Designing a minibinder against a plant SWIB/MDM2 domain

The target is the SWIB/MDM2 domain of Arabidopsis thaliana zinc finger CCCH domain-containing protein 44.

Target sequence: APGDTSWATKELLEFVSFMKNGDTSVLSQFDVQGLLLDYIKKKNLRDPLQKSQVLCDQMLVKLFGKQRVGHFEMLKLLESHVLI

Starting binder: LSKKEYLEILKKILEEYRKKLEKDIKKVRVDYNEFIMKFSELMENSDLSDDDFWELMRWAIRQFGKIVAEVRRNQ

The two are predicted to dock like this:
């Protein structure tokens, strides 16, 4: 929309804001993916039985709309949240 | 395969994508998605620890981003 000058969806901006203490300055796709991997490690969200799977917490469910995502699926879904 | 052996394979794959990106940087999103799929297929059958798996994934993503920046700078 013309009034939406943001580089990312609302859901992604909320995630970035959480990770960067309120700083939502534009990030590259690769920076965003790095933050996501840092979050998954920090919160211990990896499935211990299926290493390529992520067990989404409340924050990640807002981003991905699913309780469980594969890491390929996760990175693909994240792409739709970066608008530029 | 060991962590070191996977690292060497990933370096070769990354160089293949560097060449693809040099030919057509506008396809960076398609190339990146393809790279991630190849990474996943390669690592799905690995016997690496979870920490080594995620370390290599973060490393590979960072390297791809560096390559993209380098290719863009030289265009």
């Amino acid at each position: 929309a013309p009034g939406d000058t943001s580089w990312a969806t609302k859901e992604l901006l909320e995630f970035v804001s959480f990770m960067k203490n309120g700083d939502t300055s534009v990030l590259s796709q690769f920076d965003v993916q790095g933050l996501l991997l840092d979050y998954i490690k920090k919160k211990n969200l990896r499935d211990p039985l299926q290493k390529s799977q992520v067990l989404c917490d409340q924050m990640l469910v807002k981003l991905f709309g699913k309780q469980r995502v594969g890491h390929f699926e996760m990175l693909k879904l994240l792409e739709s949240h970066v608008l530029i | 395969l060991s962590k070191k052996e996977y690292l060497e394979i990933l370096k070769k794959i990354l160089e293949e994508y560097r060449k693809k990106l040099e030919k057509d940087i506008k396809k960076v999103r398609v190339d990146y998605n393809e790279f991630i799929m190849k990474f996943s297929e390669l690592m799905e059958n690995s016997d690496l620890s979870d920490d080594d798996f995620w370390e290599l994934m973060r490393w590979a993503i960072r390297q791809f981003g560096k390559i993209v920046a380098e290719v863009r700078r030289n265009q």

All structures and outcomes here are predicted by a model, and none has been measured.

Problem. The first candidate changes tyrosine 32 to glutamine, serine 40 to glutamate and aspartate 51 to glutamine. Binder Tyr32 contacts target Phe30 and Gln33, the serine grazes target His71, and the aspartate pairs with target Arg46. How does it compare with the starting binder?

Solution. The changes are predicted to be neutral, so the starting binder remains the template, the best design so far on which each candidate is built. The glutamines hydrogen-bond to target Gln33 and Arg46, and the glutamate meets Phe72, perhaps offsetting the lost salt bridge.

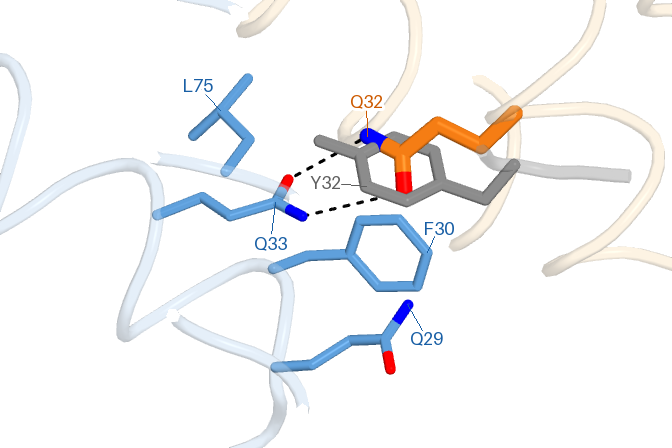
Tyrosine 32 to glutamine near target Phe30 and Gln33, with the old side chain gray, the new orange and target residues blue. Each close-up shows one of several predicted models, with close polar atoms joined by dashes; the description keeps to bonds found in a majority of the models.

Problem. Binder Trp54 lies against target Leu37, Ile40 and Arg46, while binder Lys4 has no steady partner. What follows from changing lysine 4 to glutamate and tryptophan 54 to leucine?

Solution. Predicted binding is about the same, and the template stays. The leucine rests on target Lys41, Arg46 and His71, suggesting that a smaller hydrophobic residue suffices.

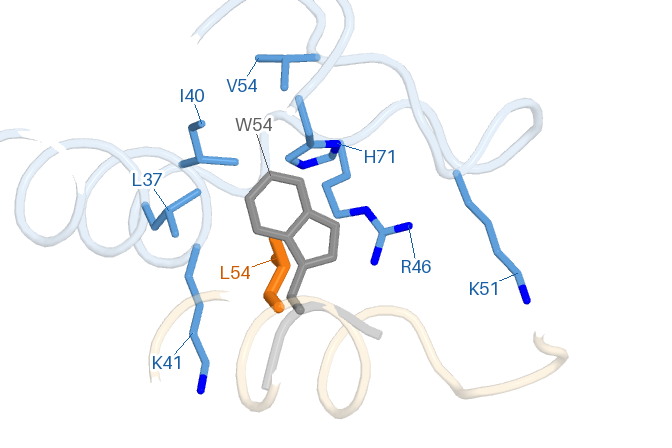
Tryptophan 54 to leucine among target Leu37, Lys41 and Arg46.

Problem. What about changing that same tryptophan 54 to glutamate, together with glycine 65 to methionine? The glycine just brushes target Phe30.

Solution. This is predicted to diminish binding slightly and is dropped. No reliable pose emerges, so contacts cannot explain the result.

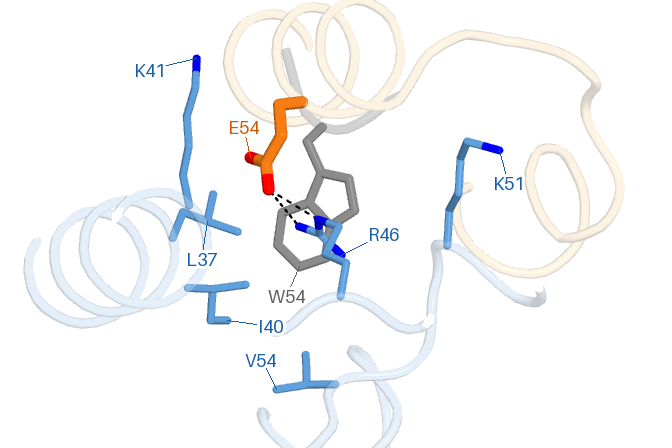
Tryptophan 54 to glutamate near target Leu37, Ile40 and Arg46.

Problem. Binder Asn33 lightly touches target Phe72, Lys76 and Glu79. How does asparagine 33 to glutamate fare alongside tryptophan 54 to leucine?

Solution. The pair is predicted to boost binding, and both changes enter the template. The glutamate meets target Leu75 and forms a salt bridge with Lys76, despite the negative Glu79 nearby. The leucine contacts target Lys41 and Arg46. Since it appeared earlier in a neutral candidate, the glutamate is the likelier contributor.

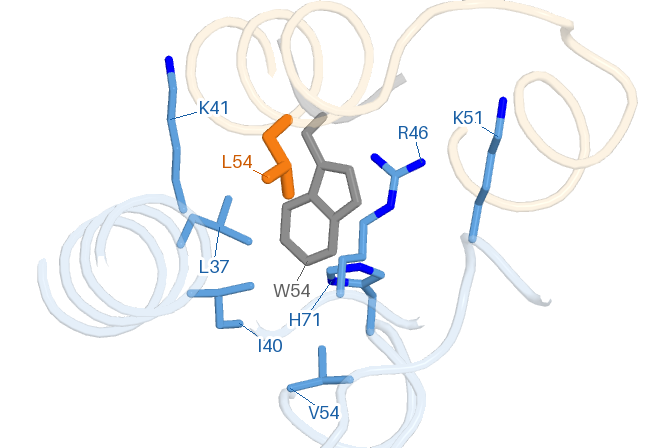
Tryptophan 54 to leucine beside target Ile40, Lys41 and Arg46.

Problem. Binder Tyr32 now sits on target Phe30 and Leu75. Binder Arg58 touches target Gly34 and Leu37 and pairs with Asp38. What do tyrosine 32 to glutamine and arginine 58 to tyrosine do?

Solution. They are predicted to be deleterious and are discarded. The binder shifts, the glutamine has no steady contact, and the new tyrosine hydrogen-bonds to the target backbone at Leu37 and Asp38. Lost packing on target Phe30 and Leu75 may be responsible.

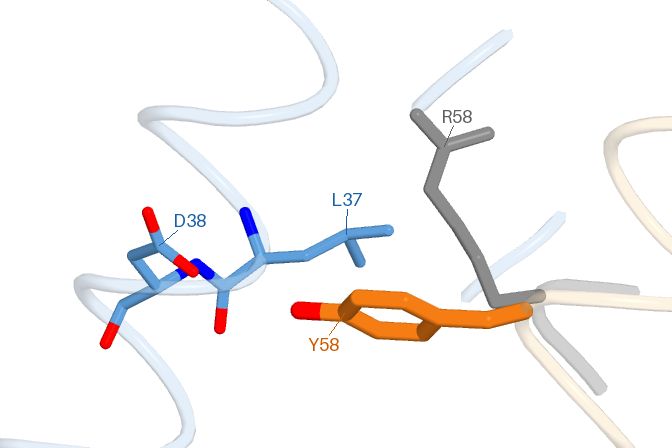
Arginine 58 to tyrosine near target Leu37 and Asp38, with the old binder overlaid on the new pose.

Problem. A candidate changes tyrosine 32 to histidine and glutamate 33 to aspartate, altering the partners of target Phe30, Leu75 and Lys76. What happens?

Solution. The predicted effect is neutral, leaving the template in place. The histidine only skims the target, but the aspartate keeps the bridge to target Lys76. New packing on target Phe72 by binder Phe39, Ser40 and Met43 may compensate.

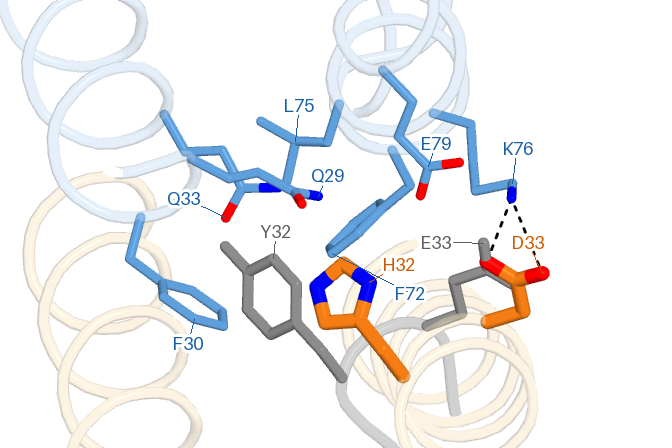
Glutamate 33 to aspartate and tyrosine 32 to histidine near target Phe30 and Lys76.

Problem. Suppose tyrosine 32 to histidine, again at target Phe30 and Leu75, comes with glutamate 44 to lysine, at a position without lasting target contact. How does this fare?

Solution. It probably diminishes predicted binding and is set aside. The histidine contacts target Phe30 and Gln33, the lysine stays free, and binder Asp50 loses its bridge to target Arg46. The contacts give no clear cause.

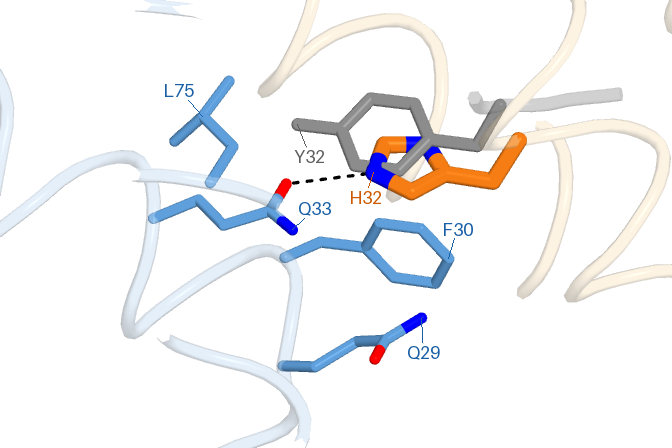
Tyrosine 32 to histidine beside target Phe30, Gln33 and Leu75.

Problem. Next come tyrosine 32 to serine, replacing the ring on target Phe30 and Leu75, and aspartate 47 to glutamate, in a binder loop grazing target Lys51. What is the effect?

Solution. The pair is predicted to be deleterious, so the template stands. The glutamate still only grazes target Lys51, and the serine scarcely reaches Phe30. Serine is plausibly too small to cover this hydrophobic patch.

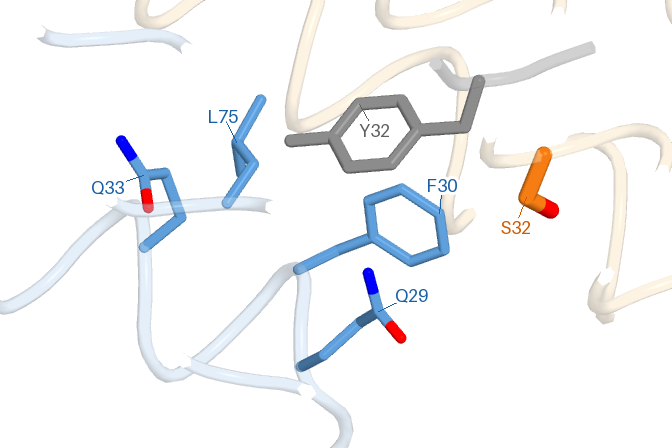
Tyrosine 32 to serine near target Phe30 and Leu75.

Problem. Binder Glu33 pairs with target Lys76, binder Ile36 covers target Phe72 and Leu75, and binder Leu54 meets target Lys41 and Arg46. What follows from glutamate 33 to tyrosine, isoleucine 36 to arginine and leucine 54 to glutamine?

Solution. Together they are predicted to diminish binding, and none is kept. The tyrosine finds no stable partner, the arginine bridges to target Glu79, and the glutamine hydrogen-bonds to target His71 and the Leu37 backbone. These polar contacts may not repay the loss of two hydrophobic side chains and the original bridge.

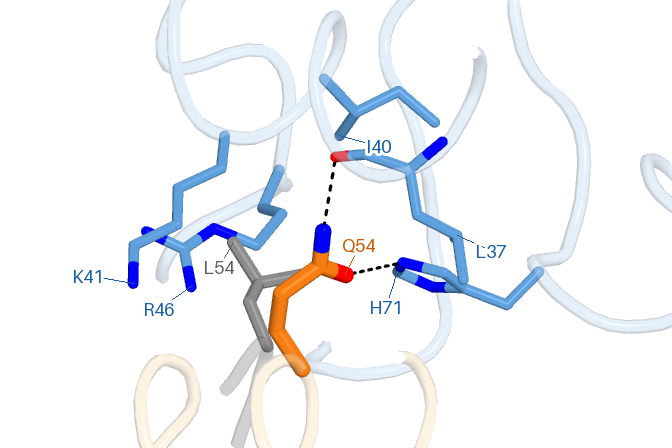
Leucine 54 to glutamine among target Leu37, Arg46 and His71.

Problem. In the binder's third helix, Met57 touches target Leu37 and His71, and neighbouring Arg58 bridges to target Asp38. How do methionine 57 to phenylalanine and arginine 58 to alanine perform?

Solution. They are predicted to boost binding greatly, and this candidate becomes the template. The phenylalanine nestles against target Leu37, Phe72 and Leu75, while the alanine retains Leu37. A rigid ring may fill this hydrophobic site well enough to outweigh the lost bridge, though neither change is tested alone.

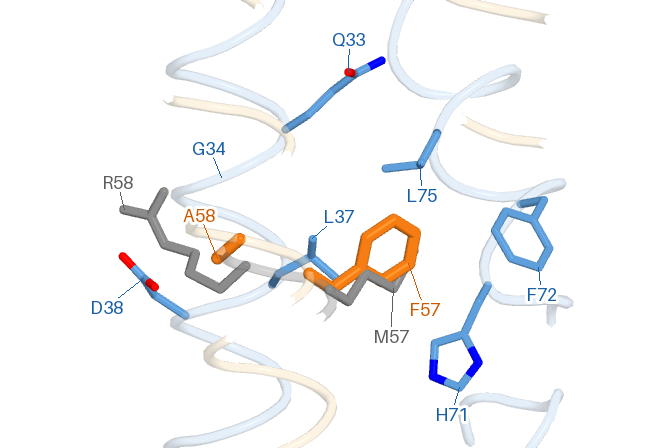
Methionine 57 to phenylalanine and arginine 58 to alanine near target Leu37, Phe72 and Leu75.

Problem. Binder Arg29 pairs with target Glu79, binder Asp50 with target Arg46 and Lys51, and binder Ile61 lies on target Phe30, Gln33 and Leu75. What do arginine 29 to tyrosine, aspartate 50 to tyrosine and isoleucine 61 to tyrosine do?

Solution. The set is predicted to be strongly deleterious and is dropped. Binder Tyr29 has no steady contact, while the other two tyrosines hydrogen-bond to target His71 and Gln29. The pose shifts, and binder Tyr32 leaves target Phe30. Lost salt bridges and crowding at position 61 could both contribute.

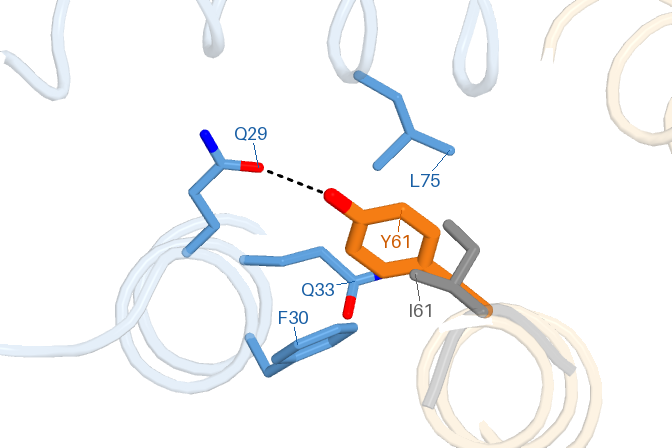
Isoleucine 61 to tyrosine near target Gln29 and Phe30, with the old binder overlaid on the new pose.

Problem. Another candidate changes arginine 29 to aspartate, phenylalanine 53 to tryptophan and alanine 58 to valine. On the target, the arginine engages Glu79, the phenylalanine Arg46 and His71, and the alanine Leu37. What results?

Solution. Predicted binding diminishes sharply, and the template holds. The tryptophan and valine keep their predecessors' partners, but the aspartate has none. Reversing the charge near target Glu79 is a plausible cause, although the added bulk may also matter.

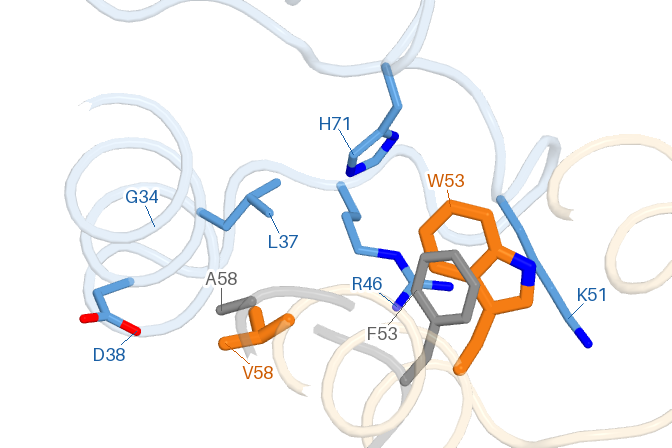
Phenylalanine 53 to tryptophan and alanine 58 to valine near target Leu37, Arg46 and His71.

Problem. Binder Arg62 lies over target Gly34 and bridges to Asp38, while binder Phe64 meets target Phe30. What about arginine 62 to tyrosine with phenylalanine 64 to leucine?

Solution. A strongly deleterious effect is predicted, so neither is retained. Both new residues keep the same partners, but the pose moves and a hydrogen bond replaces the bridge to target Asp38. The charge, the ring at position 64 or both may be important.

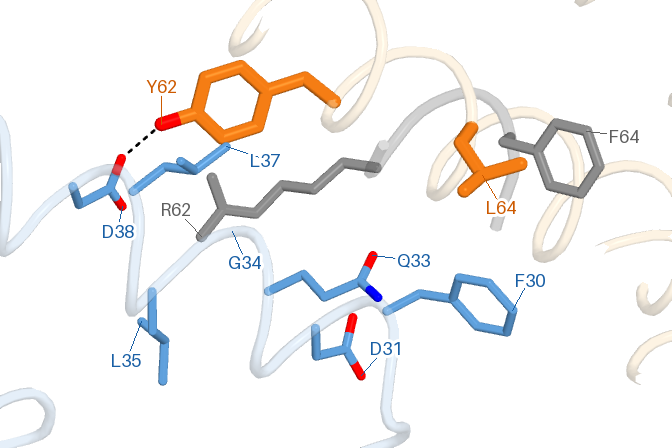
Arginine 62 to tyrosine and phenylalanine 64 to leucine near target Phe30 and Asp38.

Problem. At those same contacts with target Gly34, Asp38 and Phe30, how do arginine 62 to isoleucine and phenylalanine 64 to tryptophan fare?

Solution. They are predicted to diminish binding greatly and are discarded. There is no dependable pose to interpret. Both candidates at these positions remove the arginine and the phenylalanine, so their roles remain inseparable.

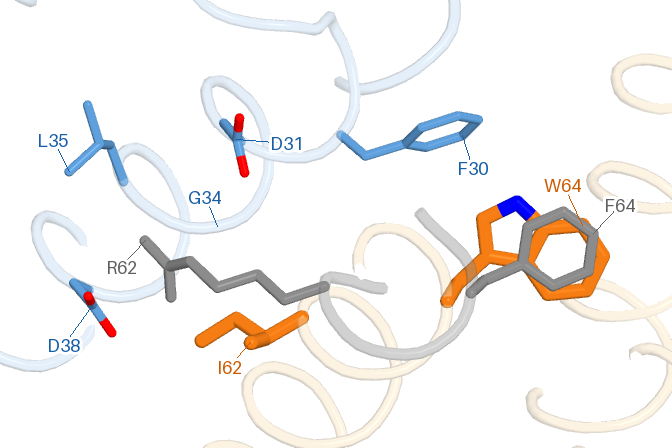
Arginine 62 to isoleucine and phenylalanine 64 to tryptophan near target Phe30, Gly34 and Asp38.

Problem. Binder Tyr32 touches target Phe30 and hydrogen-bonds to Gln33, binder Glu33 pairs with target Lys76, and binder Ser40 meets target Phe72. What follows from tyrosine 32 to phenylalanine, glutamate 33 to asparagine and serine 40 to leucine?

Solution. The combination is predicted to be beneficial, and all three are kept. On the target, the phenylalanine covers Phe30 and Gln33, the asparagine touches Phe72 and hydrogen-bonds to Lys76, and the leucine spans His71 and Phe72. Broader packing may outweigh the lost salt bridge and hydroxyl.

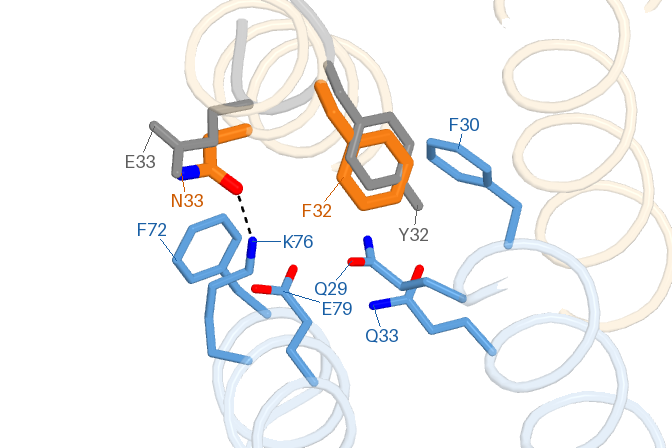
Tyrosine 32 to phenylalanine and glutamate 33 to asparagine near target Phe30, Phe72 and Lys76.

This candidate is the best overall and is predicted to bind far better than the starting binder. It carries Phe32, Leu40, Leu54, Phe57 and Ala58, with the original Asn33 restored.

Final binder: LSKKEYLEILKKILEEYRKKLEKDIKKVRVDFNEFIMKFLELMENSDLSDDDFLELFAWAIRQFGKIVAEVRRNQ

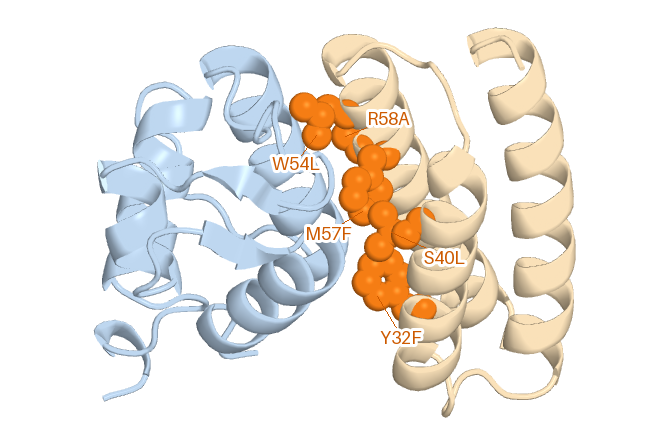
The final complex, with the target pale blue, the binder pale orange and side chains that differ from the start as orange spheres.

The predictions favor a hydrophobic face on the binder's second and third helices. Binder Ile36, Met37, Leu40 and an aromatic Phe57 cover the target patch of Leu37, His71, Phe72 and Leu75. Binder Phe32, Ile61, Phe64 and Val68 surround target Phe30, and binder Phe53 rests on target Arg46 and His71. Leucine suffices at position 54 and alanine at 58.

Around this face, they favor complementary polar residues: binder Asp50 for target Arg46 and Lys51, binder Arg62 for target Asp38, and an acid or amide at position 33 for target Lys76. The binder changes to avoid, all judged in combinations, are serine at 32, arginine at 36, polar residues at 54, tyrosine at 61, and replacing Arg29, Asp50, Arg62 or Phe64.